# Side-chain choices in a minibinder against NADH dehydrogenase subunit E

The target is NADH dehydrogenase subunit E from Bacillota.

Target sequence: MKTIKICVGSSCHLKGSYEVIQIFQSLIEKHQLQEVLELRAAFCLGHCTEAVSVMGPNEEVLAVSPDDAEKLFEAVIKPQLGKE

Starting binder: SMLRRPVLTLIRILRRYADRGQMDKAFSTALTIVRLLVRQLGSLRAVARELRRSFRRQGYDNEAHFFEEMAAQAKSKRHFVRLMEKRVRFAESL

A model of the two together, with the target as the first chain:
Amino acid sequence: MKTIKICVGSSCHLKGSYEVIQIFQSLIEKHQLQEVLELRAAFCLGHCTEAVSVMGPNEEVLAVSPDDAEKLFEAVIKPQLGKE
Amino acid sequence: SMLRRPVLTLIRILRRYADRGQMDKAFSTALTIVRLLVRQLGSLRAVARELRRSFRRQGYDNEAHFFEEMAAQAKSKRHFVRLMEKRVRFAESL
């Protein structure tokens, strides 16, 4: 089980963290990843980004906008769930 | 003061939940701390100052920053509580 952490602080809320979370939840369901990937809320990830701060499965912080959420999930996050 | 010991205990509980990945309980504990301070202190500014001081004293700068940002957006102590309740519900939905 790997984890994505999504910042739900006030700045990230204004940048669309709730929308990003909903998109990621839909993608987890679509790709049947419930057994290998979970989402967690975070108070703060310690990084000032241009978009929603998301810590990926490899503990790297990504800046994710709602507009880019699906592409980043499929191109960056999903491959990190590979052949464990 | 009479707030120091209960707040410290609750911060330690919050940290344990967060370290275990139990973020629904970590956010719920954060709400308990906020409610305690809102009842005891007379202004939002006083609540925000005590949250910042208490979390930073324990080395939890990320959490202190979270509360600082939320207090800056809140219009009142009651609005601050409602913003925290929203975050608890969100964490519970994950």
């Amino acid at each position: 089980m790997k984890t994505i952490k999504i910042c739900v602080g006030s700045s990230c809320h204004l940048k669309g963290s709730y929308e990003v979370i909903q998109i990621f939840q839909s993608l987890i369901e679509k790709h049947q990843l419930q057994e290998v990937l979970e989402l967690r809320a975070a108070f703060c990830l310690g990084h000032c980004t241009e978009a929603v701060s998301v810590m990926g499965p490899n503990e790297e912080v990504l800046a994710v906008s709602p507009d880019d959420a699906e592409k980043l999930f499929e191109a960056v996050i999903k491959p990190q769930l590979g052949k464990e | 003061s009479m707030l120091r010991r209960p707040v410290l205990t609750l911060i330690r509980i919050l940290r344990r939940y967060a370290d275990r990945g139990q973020m629904d309980k970590a956010f719920s504990t954060a709400l308990t701390i906020v409610r305690l301070l809102v009842r005891q202190l007379g202004s939002l500014r006083a609540v925000a100052r005590e949250l910042r001081r208490s979390f930073r004293r324990q080395g939890y700068d990320n959490e202190a920053h979270f509360f600082e940002e939320m207090a800056a957006q809140a219009k009142s102590k009651r609005h601050f509580v409602r913003l925290m309740e929203k975050r608890v519900r969100f964490a519970e939905s994950l």

All structures and effects on binding described here are computed, not measured, and reflect how a structure prediction model judges the interface.

## The pocket around the target's Phe43

What does E63W do to the binder's fourth helix, where Glu63 rests against the target's Phe43?

It is predicted to destabilize the complex greatly compared with the starting design. The variant cannot be placed reliably on the target, so its contacts are unknown, but tryptophan may be too bulky here.

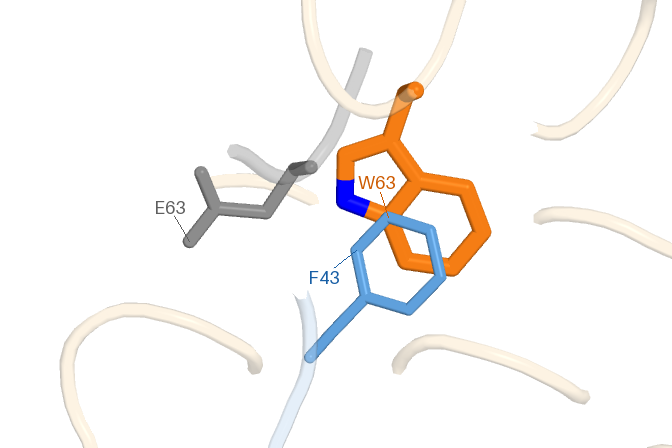
E63W beside the target's Phe43, with the old side chain in gray, the new one in orange and the target in blue. Throughout, dashed lines are the polar contacts of just the one model drawn; the text goes by what most predictions agree on, which may be fewer bonds.

What if F66M/E69Q replaces both Phe66, which touches the target's Gly9 and Phe43, and Glu69, which hydrogen-bonds to the target's Ser11?

A large destabilization is predicted, and no dependable binding geometry emerges. Losing either the aromatic ring or the charged hydrogen-bond acceptor could matter, and this step cannot separate them.

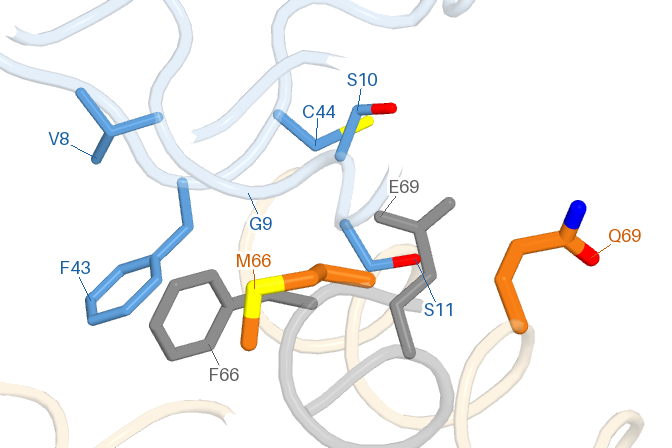
F66M/E69Q with the target's Val8 to Ser11, Phe43 and Cys44.

How does the binder fare with E63D/L94R, which shortens Glu63 beside the target's Phe43 and replaces Leu94, a neighbor of the target's Arg40 and Ala41?

Together they are predicted to destabilize the complex severely, leaving its arrangement uncertain. Aspartate may reach less well, or the new arginine may repel Arg40, but neither substitution can be blamed alone.

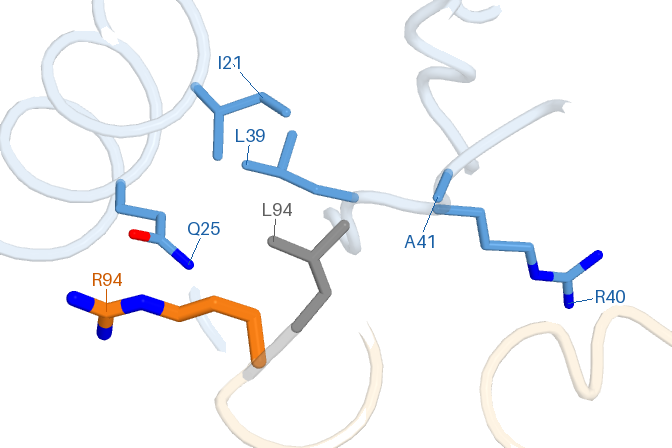
L94R overlaid on the earlier design's pose, near the target's Gln25, Leu39, Arg40 and Ala41.

What comes of M23W in the binder's second helix, where Met23 lies against the target's Ala41 and Phe43?

The modelled complex is strongly destabilized, with no trustworthy placement of the binder. A flexible methionine can plausibly follow a surface that a rigid indole ring cannot.

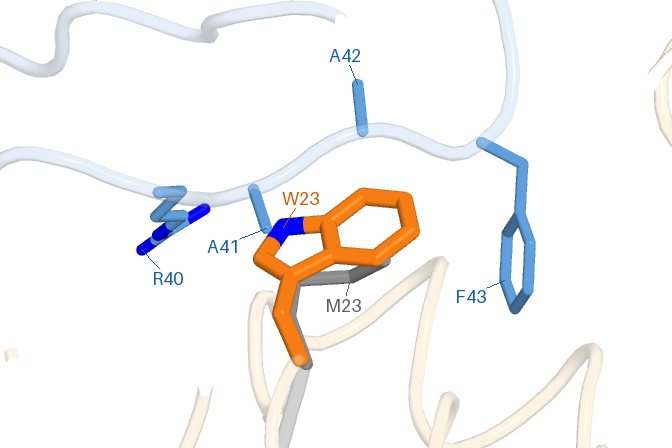
M23W overlaid on the earlier design's pose, alongside the target's Arg40 to Phe43.

Ala30, on the same helix, also touches the target's Phe43, so what does A30L do?

This too is predicted to destabilize the complex greatly, and the starting design remains the best design so far. The new contacts are uncertain, though leucine may take up room that Phe43 needs.

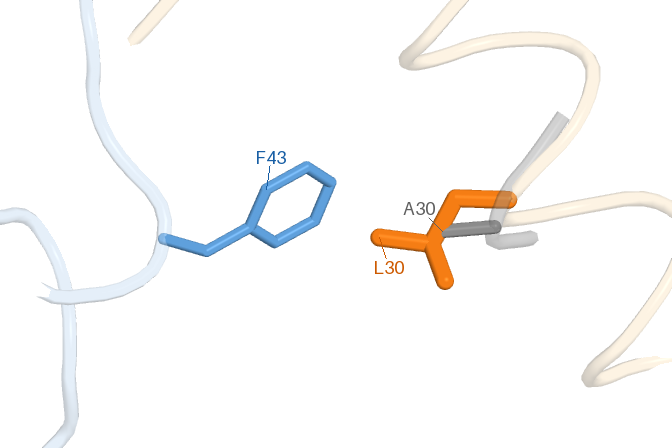
A30L overlaid on the earlier design's pose, next to the target's Phe43.

What about A18E in the binder's first helix, where Ala18 makes no consistent contact with the target?

The substitution is predicted to stabilize the complex greatly and is carried forward. Glu18 reaches the target's Phe43. Its methylene groups probably extend the pocket wall, while its charged tip can stay in water.

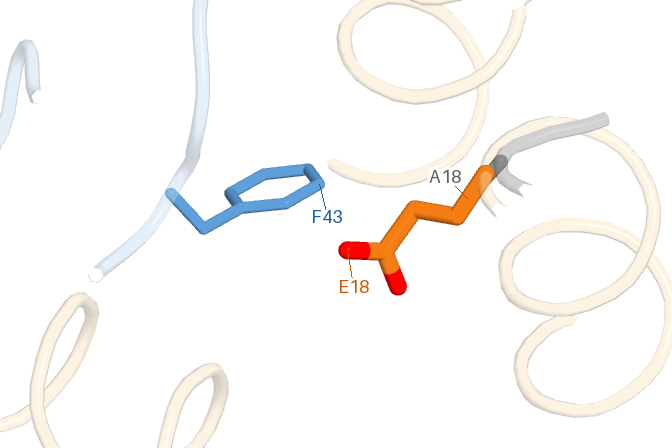
A18E and the target's Phe43.

With Glu18 in place, what does F66W do to the binder's contact with the target's Gly9 and Phe43?

Against the best design so far, it is predicted to destabilize the complex sharply. No reliable bound structure results. Being aromatic is apparently not enough, and the site may be sized for phenylalanine.

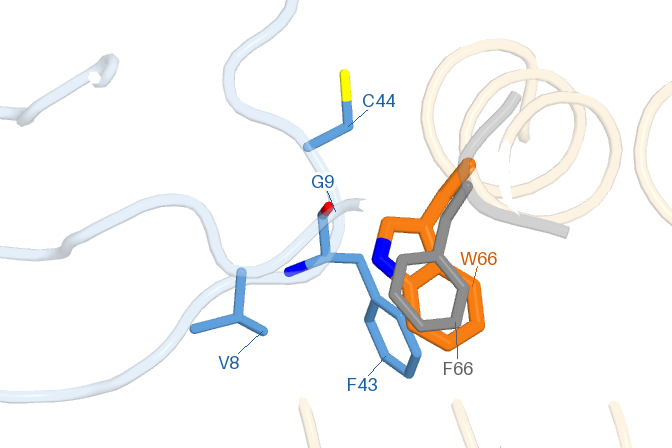
F66W among the target's Val8, Gly9, Phe43 and Cys44.

What happens when L14W enlarges the binder's Leu14, another first-helix neighbor of the target's Phe43?

The prediction is a heavily destabilized complex. Trp14 still touches Phe43, but the binder's Glu18 and Ala26 no longer do, and its Met23 loses the target's Ala41. The larger ring seems to wedge the pocket open.

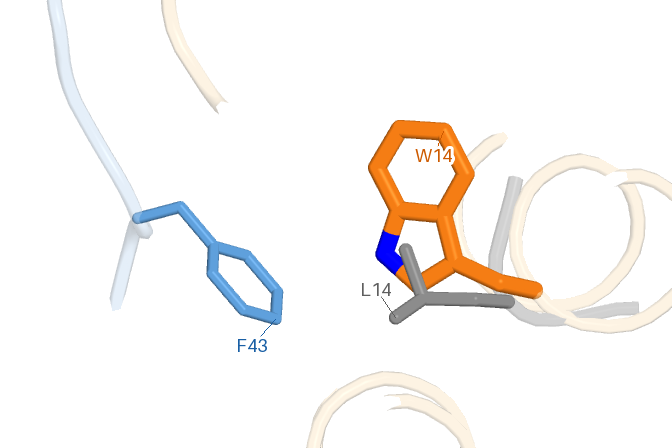
L14W next to the target's Phe43.

How does F66K fare, putting lysine where the binder's Phe66 meets the target's Gly9 and Phe43?

It is predicted to destabilize the complex greatly, and the binder's position becomes unclear. Lysine lacks the flat ring, and burying its charge against a nonpolar surface is likely to be costly.

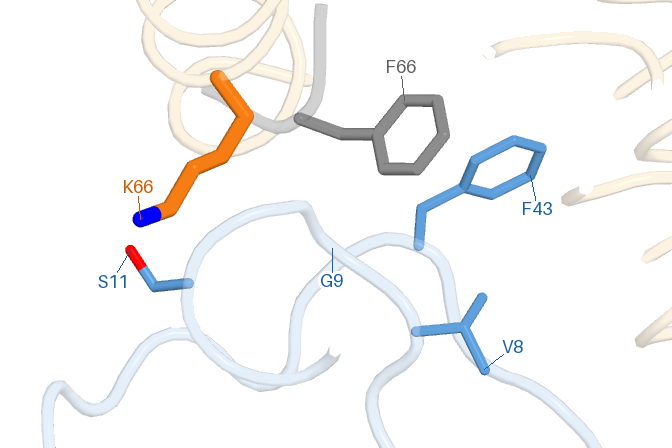
F66K overlaid on the earlier design's pose, with the target's Val8, Gly9, Ser11 and Phe43.

## Around the target's Cys44 and Ser10 to His13

What follows from N62F, at the point where the binder's Asn62 meets the target's Cys44?

The complex is predicted to be destabilized, so the substitution is dropped. Phe62 keeps the contact with Cys44 and also reaches the target's Gly46. The contacts do not explain the result, but they show that touching more of the target need not help.

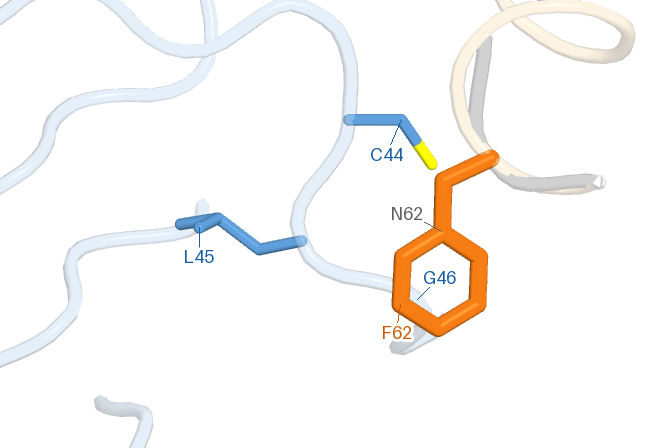
N62F with the target's Cys44, Leu45 and Gly46.

The binder's Gln73 and Lys86 hydrogen-bond to the target's Ser10 and His13, respectively, so what does Q73E/K86H do?

The pair is predicted to stabilize the complex, and both join Glu18 in the best design so far. Glu73 keeps the bond to Ser10, whereas His86 only grazes His13. A carboxylate may accept that bond more strongly than an amide, but this step does not isolate either substitution.

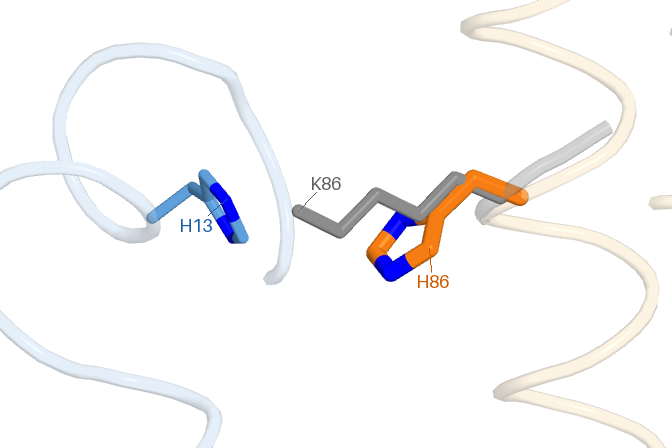
K86H beside the target's His13.

What is the effect of F66M/E69Y, given that the binder's Phe66 covers the target's Gly9 and Phe43, and its Glu69 now hydrogen-bonds to both backbone and side chain of the target's Ser11?

The calculation points to a severely destabilized complex with no well-defined arrangement. Tyrosine is unlikely to reproduce glutamate's bonds, and methionine may fill the ring's space poorly. Either could be responsible.

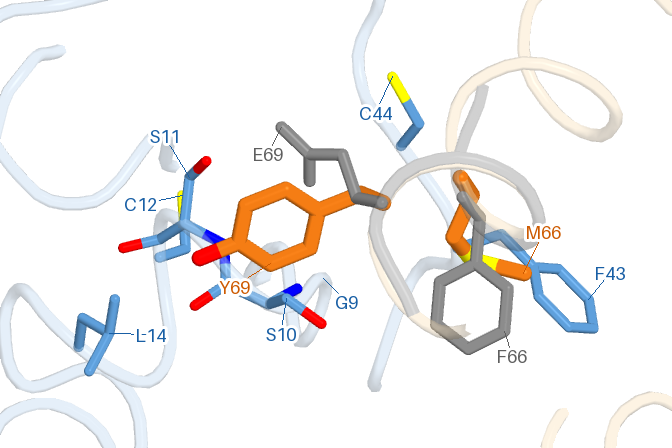
F66M/E69Y overlaid on the earlier design's pose, near the target's Gly9 to Cys12, Phe43 and Cys44.

## The binder's C-terminal end and second helix

What does F90I do in the binder's fifth helix, where Phe90 sits against the target's Val8, Tyr18 and Ile21?

It is predicted to stabilize the complex greatly and is kept. Ile90 touches only Tyr18, but the binder's Leu94 gains contacts with the target's Gln25 and Leu39. The smaller nonpolar side chain may let the end of the binder settle closer.

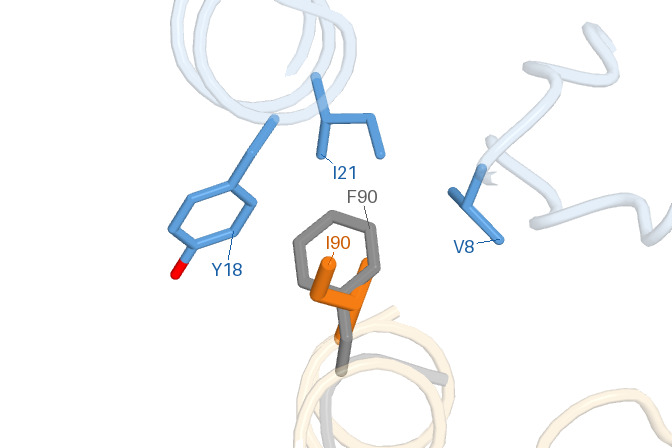
F90I with the target's Val8, Tyr18 and Ile21.

Back in the second helix, how does A26W play out where the binder's Ala26 touches the target's Phe43?

A large destabilization is predicted. Trp26 still meets Phe43, but the binder's Leu14, Met23 and Phe27 lose the target's Phe43, Arg40 and Ala42, respectively. As with L14W, added bulk probably pushes the partners apart.

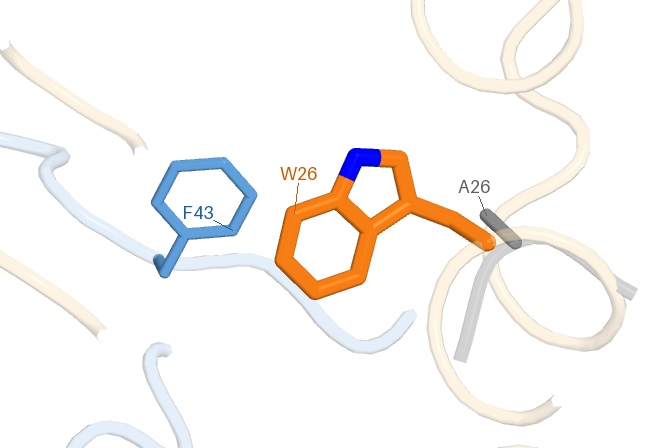
A26W against the target's Phe43.

What if I90E puts a charge where the binder's Ile90 leans on the target's Tyr18?

This is predicted to destabilize the complex, so isoleucine stays. Glu90 still touches Tyr18, which suggests that the difference is chemical: a carboxylate probably suits this largely nonpolar patch less well.

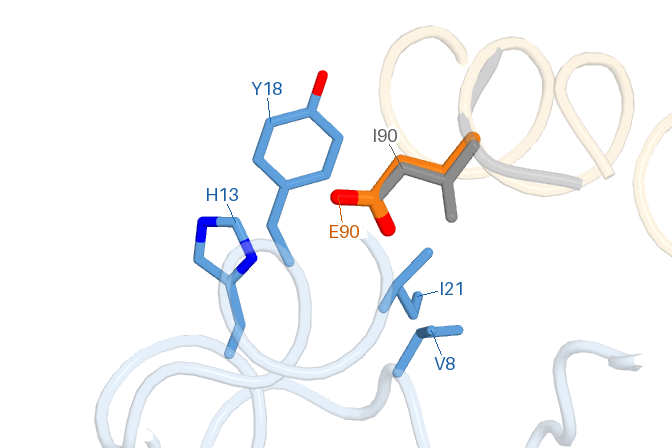
I90E near the target's Val8, His13, Tyr18 and Ile21.

What happens when L94G removes the binder's terminal side chain, which lies among the target's Gln25, Leu39, Arg40 and Ala41?

The modelled complex is strongly destabilized. Gly94 only brushes Gln25 and Leu39, and the binder's Met23 loses Ala41. Leucine appears to anchor this end of the interface.

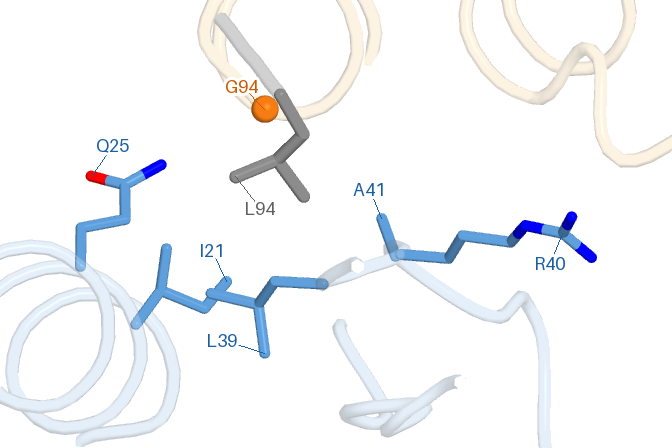
L94G with the target's Ile21, Gln25 and Leu39 to Ala41.

## The interface as a whole

The best design overall carries A18E/Q73E/K86H/F90I and is predicted to form a far more stable complex than the starting design.

Its sequence: SMLRRPVLTLIRILRRYEDRGQMDKAFSTALTIVRLLVRQLGSLRAVARELRRSFRRQGYDNEAHFFEEMAAEAKSKRHFVRLMEHRVRIAESL

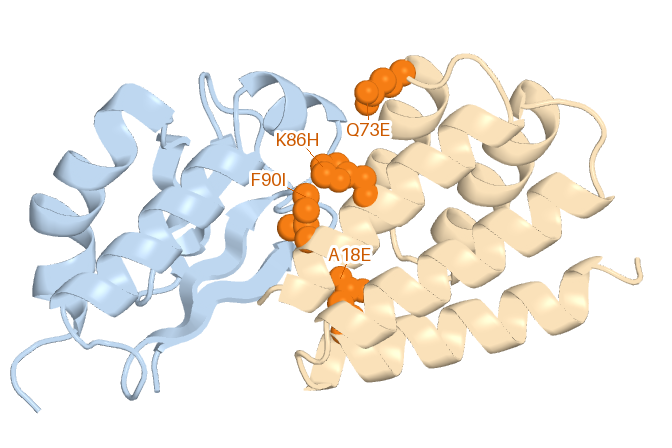
The whole final complex, with the target in pale blue, the binder in pale orange and side chains that differ from the start as orange spheres.

What does this target want from a binder?

The predictions favor a snug pocket for the target's Phe43, built from the binder's Leu14, Glu18, Met23, Ala26, Phe27, Ala30, Glu63 and Phe66. Among the variants tried, they prefer small residues at 26 and 30, aliphatic ones at 14 and 23, phenylalanine at 66 and glutamate at 18 and 63.

Beside the pocket, the favored design offers polar partners: Glu69 bonds to the target's Ser11, Glu73 to its Ser10, and Arg87 to the backbone of its Val8, although no step tests these individually. At the binder's end, the predictions favor a compact nonpolar residue at 90 and leucine at 94.

They argue against tryptophan at binder positions 14, 23, 26, 63 and 66, leucine at 30, phenylalanine at 62, lysine at 66, glutamate in place of Ile90, and removing the side chain at 94.